Interviewer: The target is a death-on-curing family toxin from a Brevibacterium type II toxin-antitoxin system: MTIVYLGVEDVIRIHDSEERSGVRDRGILESAVEAPKGGFGGQEYYESLIEKAAALMRGLAQGHPFVDGNKRCAWLSAIVFLQLNDVSIVADQKIAAEFVEITVVKNRGSIAEIAGFLNRHQVLS

The starting binder is a nanobody, numbered sequentially along its chain: QVQLVESGGGVVQAGGSLRLSCAASGSNFPVVISAWYRQAPGNVRRLVAAIAHSTDLANYEDSVRGRFTISRDNAENTVSLQMNSLKPEDTAIYYCNVNEPQPNSFELKDSWGQGTQVTVSS

Computed backbone of the complex, before any changes:
């Protein structure tokens, strides 16, 4: 299955469904959206869908491209990206919010930590 | 909460075409991703195609790529699946699925239609 990536406007639409605070830094937003495709010498840094979703989440949550709602947008965008590519994640709302706020943002969570969390919450559709 | 109604299913000979349609109503928030799934008898429900609404980027199961096309119409609030070069293996119940964000929540609510039967005869 060919991987389909979210664009900047997809992420803005996800953000705007929850918040009306607007984009704070479009350059940071563009970088976060492109992070899943990151690579060197024709090889991608992130080989799995889960790792790519983790890169997207980290970029949005830590990069803070919106005035407000960055944590929710980061989580939702990662989940939407995964579902577009036939990977379903189900986590309790409070657990997901705490994970993004504490592990991803406050503790500067790594791709491996975020991918591990997403993988543990993966379900069959 | 969104309500989904599929239509366009039916019986067709192999090599024929069908167009499925899914009308969405009752949503208070924009749909972000729409998808078609199918379930053959005795099998799990599987993704056929998905489309991201803001960019019209689409993804397809490998067995339908090049034969099926997912599309959407903002004015009609519908998503469609054009199915060409149909094979008996495409026989299944086809389900429409949408994902919408919930207010002030980390939750995405996915919604499902009741399904429409597609039968491809030899």
């Amino acid at each position: 299955m060919t991987i389909v990536y979210l664009g900047v406007e997809d992420v803005i639409r996800i953000h705007d469904s929850e918040e009306r605070s607007g984009v704070r830094d479009r350059g940071i937003l563009e970088s976060a959206v492109e992070a899943p495709k990151g690579g060197f010498g024709g090889q991608e840094y992130y080989e799995s869908l889960i790792e790519k979703a983790a890169a997207l989440m980290r970029g949005l949550a830590q990069g803070h491209p919106f005035v407000d709602g960055n944590k929710r947008c980061a989580w939702l965008s990662a989940i939407v990206f995964l579902q577009l590519n036939d990977v379903s994640i189900v986590a309790d709302q409070k657990i997901a919010a705490e994970f993004v706020e504490i592990t991803v943002v406050k503790n500067r969570g790594s791709i491996a930590e975020i991918a591990g969390f997403l993988n543990r919450h993966q379900v069959l559709s | 909460q969104v309500q989904l109604v599929e239509s366009g299913g039916g019986v067709v000979q192999a090599g024929g075409s069908l167009r499925l349609s899914c009308a969405a109503s009752g949503s208070n928030f924009p749909v972000v991703i729409s998808a078609w799934y199918r379930q053959a008898p005795g099998n799990v429900r599987r993704l056929v195609a998905a489309i991201a609404h803001s960019t019209d980027l689409a993804n397809y199961e490998d067995s339908v790529r090049g034969r099926f096309t997912i599309s959407r119409d903002n004015a009609e609030n519908t998503v469609s699946l054009q199915m060409n070069s149909l094979k008996p293996e495409d026989t299944a119940i086809y389900y429409c699925n949408v994902n919408e964000p919930q207010p002030n929540s980390f939750e995405l609510k996915d919604s499902w239609g009741q399904g429409t039967q597609v039968t491809v005869s030899s």

Designer: Every structure and binding outcome here is a computed prediction, not a measurement.

Interviewer: Does N59R with L108Y leave the nanobody's binding unchanged?

Designer: No, predicted binding falls sharply. Binder Asn59 originally touches target Met1 and Val4 and hydrogen-bonds to Asn85 and the Thr2 backbone, while binder Leu108 rests against target Leu76 and Val80. Larger side chains may not fit, but the mutant cannot be placed reliably on the target.

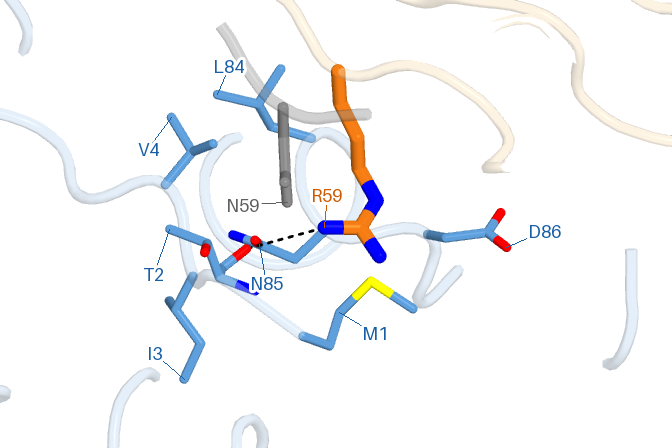
N59R is shown near target Met1, Thr2, Val4 and Asn85, with the old side chain gray, the new one orange and target residues blue. Dashes in these pictures mark polar contacts in a single prediction; the text counts only contacts that most of the models share.

Interviewer: True or false: S105F with F106Y would outperform the starting design.

Designer: False, they are predicted to tie. In CDR3, position 105 trades a hydrogen bond to target Gln93 for packing against Glu18 and Arg72. Binder Tyr106 keeps most of phenylalanine's contacts, including target Trp75, Ala96 and Ala97, so that site seems to accept either ring. Neither replacement is kept.

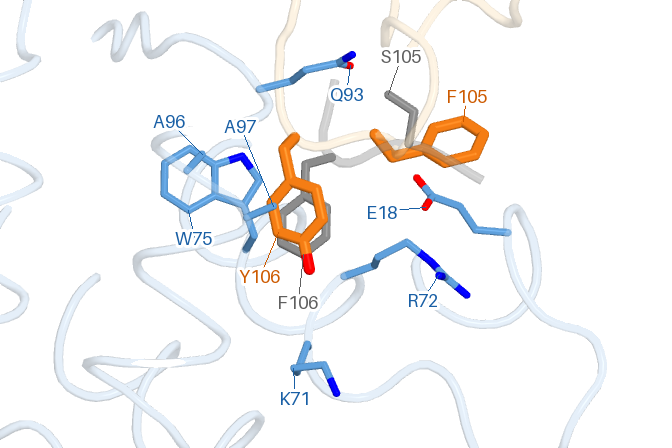
F106Y and S105F are shown with target Glu18, Arg72, Trp75 and Gln93.

Interviewer: What verdict would you give S105T?

Designer: Neutral; predicted binding is flat, so serine stays. Threonine lies against target Gln93 instead of hydrogen-bonding to it, and its backbone bonds to target Arg72, apparently an even exchange.

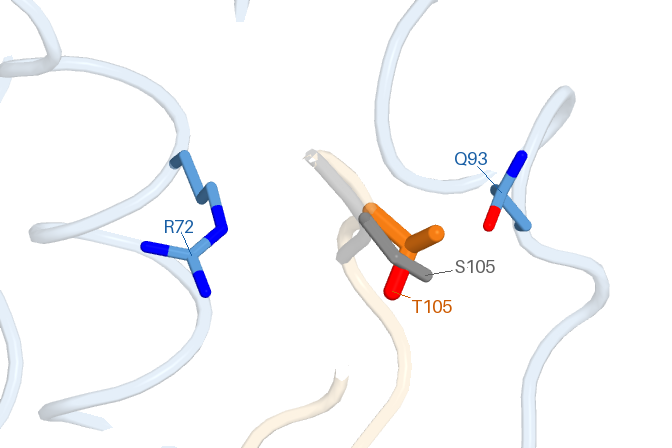
S105T is shown beside target Arg72 and Gln93.

Interviewer: After V32W and N59A, how well does this binder bind?

Designer: Much less well, by prediction, and without a dependable bound structure. Val32 in CDR1 ordinarily touches target Ile14. Tryptophan could crowd that spot, and alanine cannot make binder Asn59's side-chain hydrogen bonds, so either could be responsible.

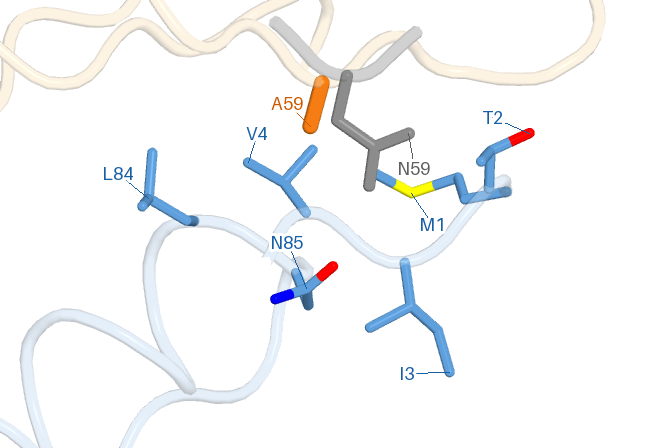
N59A is shown with target Met1, Thr2, Val4 and Asn85.

Interviewer: Help me understand the effect of P101I on recognition of the target.

Designer: Predicted recognition improves. Pro101 in CDR3 contacts target Ser17, whereas isoleucine also reaches Ile14 on the same helix. Covering that nonpolar side chain plausibly helps, although binder Val32 gives up its own contact there and binder Ser54 loses hydrogen bonds to target Asp10. This becomes the best design so far, and the mutants now build on it.

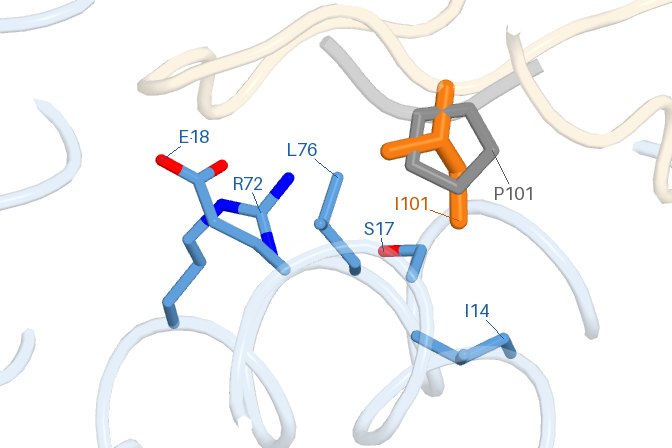
P101I is shown among target Ile14, Ser17, Glu18 and Leu76.

Interviewer: Does P30G with I33Y leave binding unchanged?

Designer: No, modelled binding drops steeply. In CDR1, glycine loses proline's contact with target Ser17. Tyrosine keeps isoleucine's contacts with target Gln83 and Leu84 but loses Val80. The ring may fit that helix poorly, though the two replacements are not separated here.

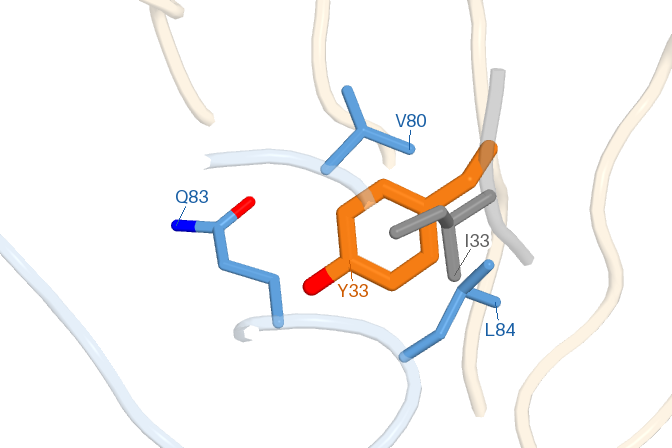
I33Y is shown against target Val80, Gln83 and Leu84.

Interviewer: True or false: N59D, I101M, F106L and E107S together would outperform the best design so far.

Designer: False, the mutant is expected to fall far short, with no convincing placement. It alters the binder residues facing target Val4, Ile14 and Trp75 all at once, along with the loosely contacting binder Glu107. A new charge at binder position 59 might be unwelcome, but the cause is unresolved.

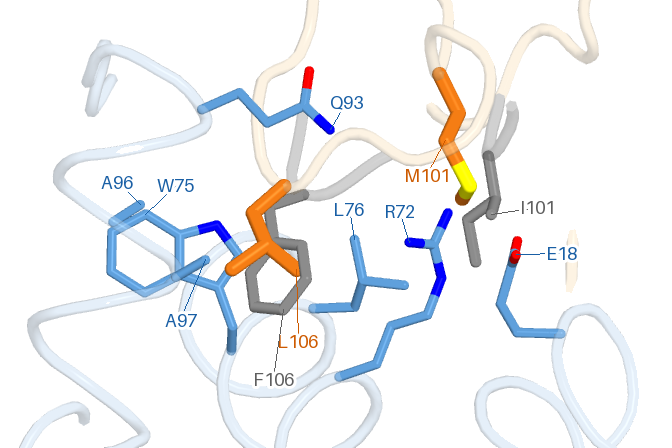
F106L and I101M are shown with target Arg72, Trp75, Leu76 and Gln93.

Interviewer: What is your verdict on Q102K?

Designer: Unfavourable; computed binding goes down. This CDR3 position keeps its backbone hydrogen bond to target Arg72, so local contacts do not explain the result. Farther away, binder Val31 loses its backbone bond to target Arg13, and binder Ser54 parts from target Glu9.

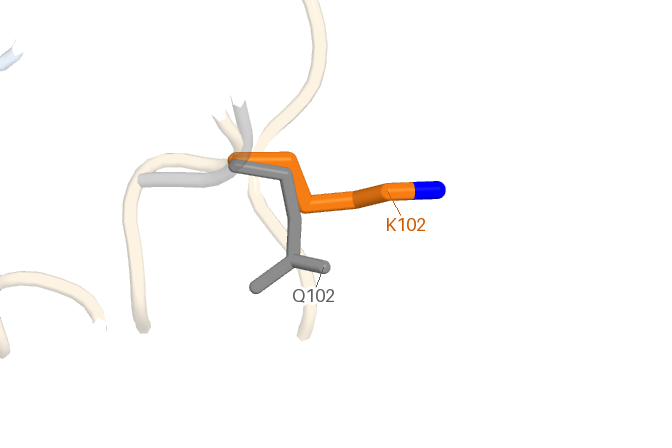
Q102K is shown with no target residue close enough to draw.

Interviewer: After I51L and F106L, how well does it bind?

Designer: About as well as before, the prediction says, so neither is kept. Position 51 in CDR2 only grazes target Leu84 either way. Binder Leu106 loses target Lys71 but retains Arg72, Trp75, Gln93, Ala96 and Ala97, along with its backbone hydrogen bonds. An aromatic ring therefore seems optional there.

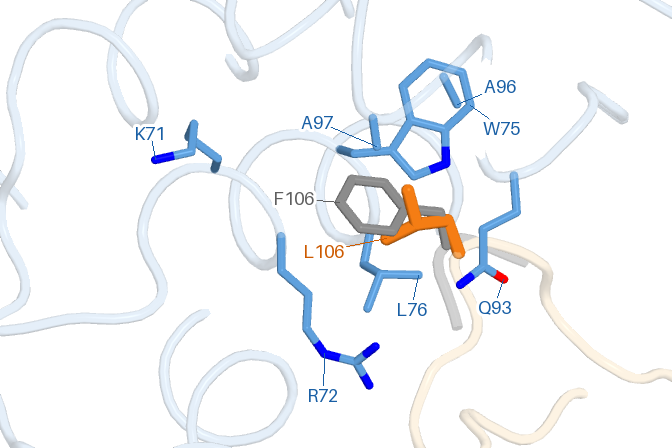
F106L is shown among target Lys71, Arg72, Trp75 and Ala96.

Interviewer: How do N59L and S105W affect recognition?

Designer: Predicted recognition suffers badly, and no trustworthy complex emerges. Leucine cannot reproduce binder Asn59's hydrogen bond to the target Leu84 backbone, and tryptophan adds considerable bulk where binder Ser105 meets target Arg72. Either might contribute.

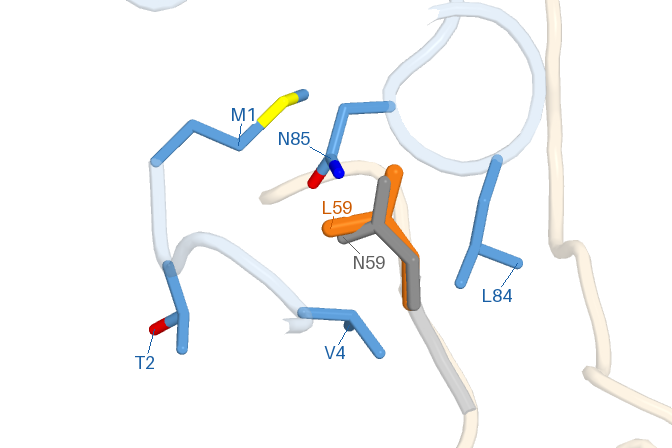
N59L is shown near target Met1, Val4, Leu84 and Asn85.

Interviewer: Does combining A50F, T55M, L57F and F106Y leave binding unchanged?

Designer: No, expected binding is far weaker, and the bound arrangement is uncertain. Methionine removes binder Thr55's hydroxyl, which bonds to target Asp10, while the phenylalanines enlarge residues beside target Leu84 and Val4. Since F106Y is tolerated in an earlier mutant, I suspect these CDR2 replacements, without singling one out.

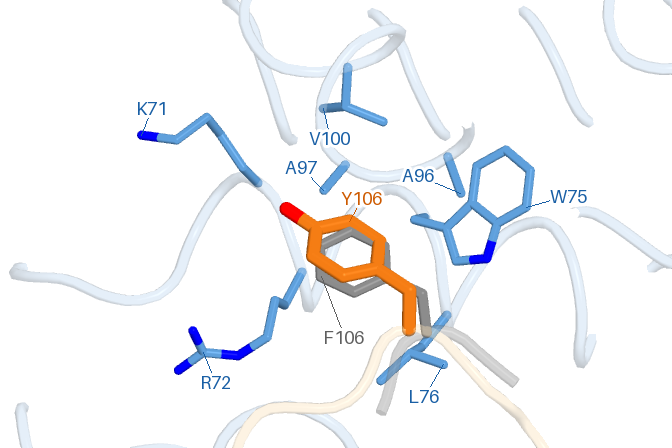
F106Y is shown with target Arg72, Trp75, Ala97 and Val100.

Interviewer: True or false: I33W, N59Y, I101M and F106W would beat the best design so far.

Designer: False, they are predicted to do much worse. Binder Met101 adds target Leu76, and binder Trp106 adds target Val100. However, binder Trp33 loses target Gln83, and binder Tyr59 loses the hydrogen bond to the target Leu84 backbone. Extra CDR3 packing apparently cannot compensate for disturbances elsewhere.

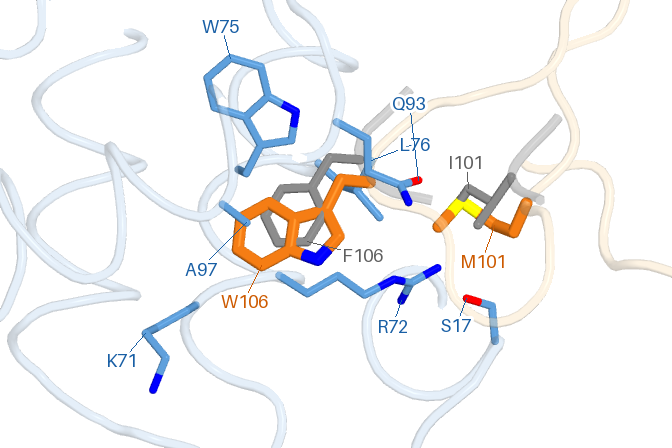
F106W and I101M are shown with target Ser17, Arg72, Trp75 and Leu76.

Interviewer: What verdict would you give P103D?

Designer: Unfavourable; predicted binding declines. Pro103 in CDR3 just brushes target Glu18, and aspartate puts another negative charge beside it. Repulsion is a likely reason, though losing proline's rigidity could also matter.

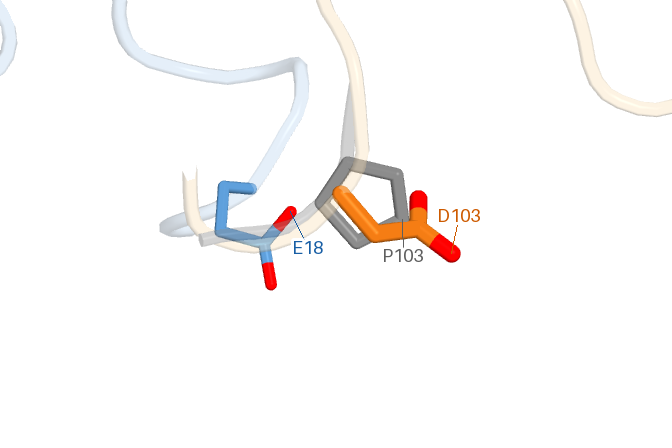
P103D is shown beside target Glu18.

Interviewer: After L57E and I101G, how well does it bind?

Designer: Far less well, according to the prediction, which settles on no reliable binding position. Glutamate introduces charge where binder Leu57 touches the target's nonpolar Val4, and glycine removes the side chain covering target Ile14 and Ser17. Both plausibly sacrifice hydrophobic packing.

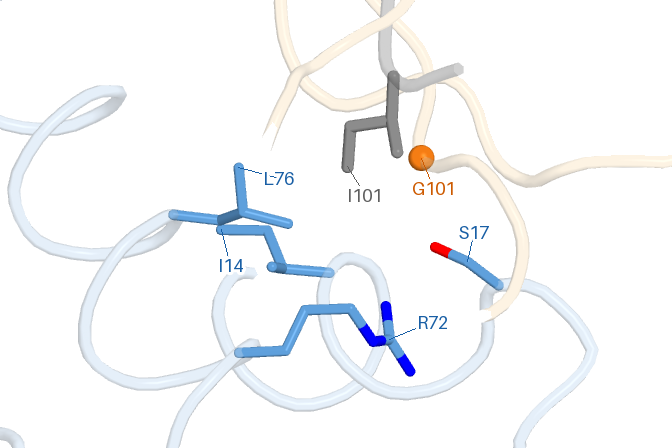
I101G is shown with target Ile14, Ser17, Arg72 and Leu76.

Interviewer: I wonder what I33L with N104G does to recognition.

Designer: Modelled recognition improves. Binder Leu33 keeps target Gln83 and Leu84 but leaves Val80. In CDR3, Gly104 loses asparagine's backbone hydrogen bonds to target Glu18 and Gln93. Those losses do not explain a gain, but the loops may settle better, since binder Val32 now meets target Arg13 and Ile14, and binder Ala50 meets target Leu84. Both replacements join P101I in the best design so far.

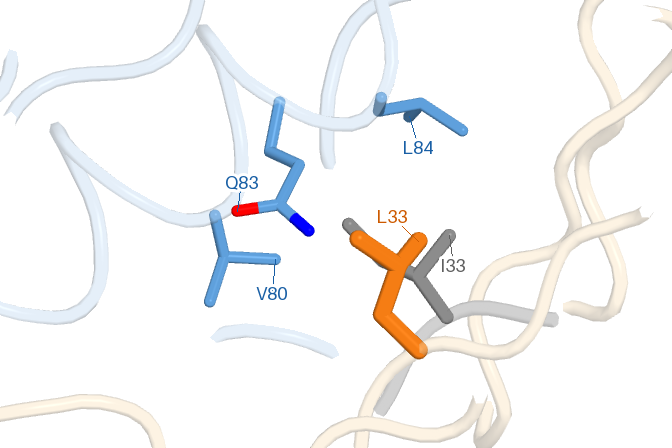
I33L is shown against target Val80, Gln83 and Leu84.

Interviewer: Do P30G, A52L, T55S and E107R leave binding unchanged?

Designer: No, predicted binding goes up, and all four are carried forward. In CDR2, Ala52 scarcely reaches the target, whereas leucine fits against target Leu6, Asp10 and Leu84. Binder Ser55 preserves the hydrogen bonds to target Asp10 and touches Glu9. Binder Gly30 loosens the contact with target Ser17, and binder position 107 stays peripheral. The space filled by leucine is an appealing explanation, but no mutant isolates it.

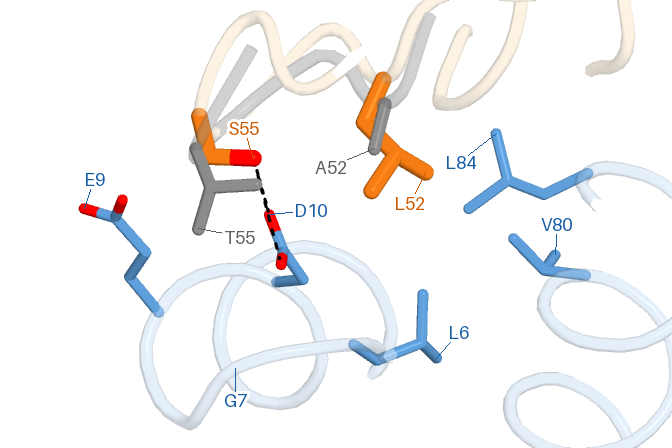
T55S and A52L are shown with target Leu6, Glu9, Asp10 and Leu84.

Interviewer: True or false: V31W with N99T would outperform that design.

Designer: False, it is expected to underperform. Trp31 in CDR1 keeps the backbone hydrogen bond to target Arg13, and Thr99 in CDR3 still bonds to target Gln83. These contacts leave the decline unexplained, although binder Ala50 and Asn59 both lose packing against target Leu84.

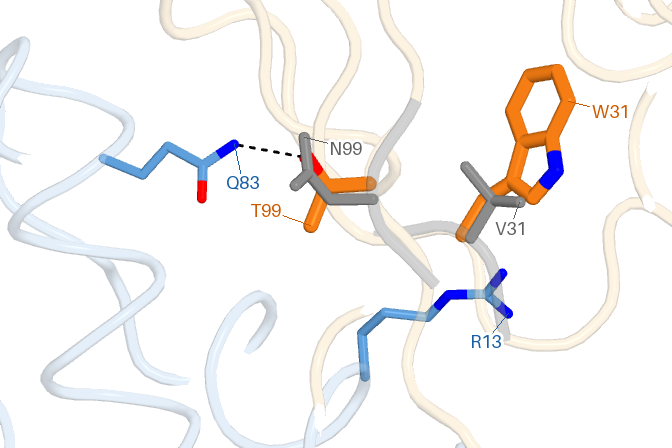
V31W and N99T are shown with target Arg13 and Gln83.

Interviewer: What verdict would you give H53T, D56G, N99G and I101L?

Designer: Neutral; computed binding is about level, so none is kept. Binder Thr53 sits more closely against target Arg13 than histidine does, while binder Gly99 forfeits the hydrogen bond to target Gln83. Binder Leu101 loses target Glu18 but still covers Ile14, Ser17 and Leu76, and binder position 56 makes no lasting contact either way. Gains and losses may cancel.

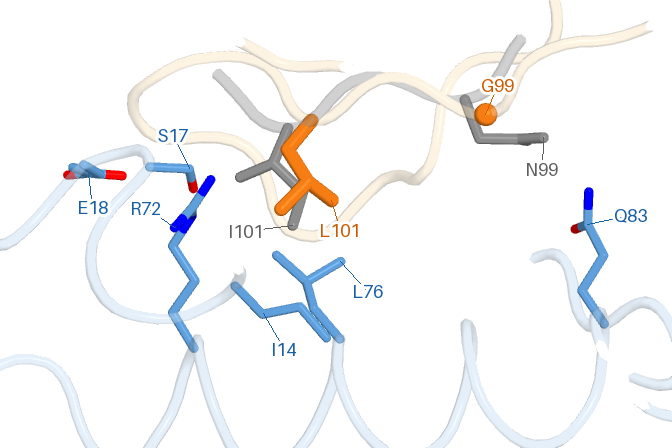
I101L and N99G are shown with target Ile14, Ser17, Leu76 and Gln83.

Interviewer: Which design comes out best overall?

Designer: The one carrying P30G, I33L, A52L, T55S, P101I, N104G and E107R. It is predicted to bind far better than the starting nanobody, and its interface is modelled with confidence.

Its sequence is: QVQLVESGGGVVQAGGSLRLSCAASGSNFGVVLSAWYRQAPGNVRRLVAAILHSSDLANYEDSVRGRFTISRDNAENTVSLQMNSLKPEDTAIYYCNVNEIQPGSFRLKDSWGQGTQVTVSS

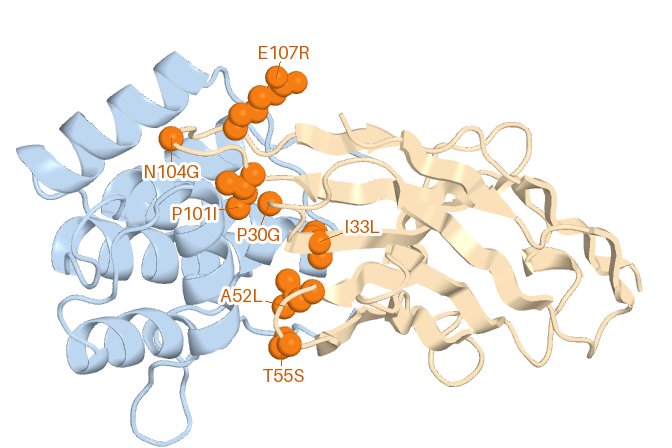
The final complex is shown with the target pale blue, the binder pale orange and the side chains that differ from the start as orange spheres.

Interviewer: What does this target want from a binder?

Designer: The predictions favour medium-sized hydrophobic side chains against its helices. The clearest case is isoleucine at binder position 101, covering target Ile14, Ser17, Glu18 and Leu76. Leucines at binder positions 33 and 52 gather around target Leu84, though each arrives alongside other replacements. Binder position 106 sits against target Arg72, Trp75, Ala96 and Ala97, where phenylalanine serves and tyrosine or leucine appears acceptable. Binder Leu57 and Leu108 add nonpolar contacts at target Val4 and at Ile79 and Val80, respectively.

For polar contacts, the predictions favour small hydroxyl side chains at binder positions 54 and 55, facing target Asp10, and asparagine at binder position 59, linking the target's N-terminus with Leu84 and Asn85. Every mutant replacing that asparagine fares far worse, although none changes it alone.

They argue against an acidic residue at binder position 103, beside target Glu18, and against lysine at binder position 102. More tentatively, because the evidence comes from combined replacements, they favour keeping aromatic bulk out of binder positions 32, 33, 50 and 57, and preserving hydrophobic side chains at 57 and 101.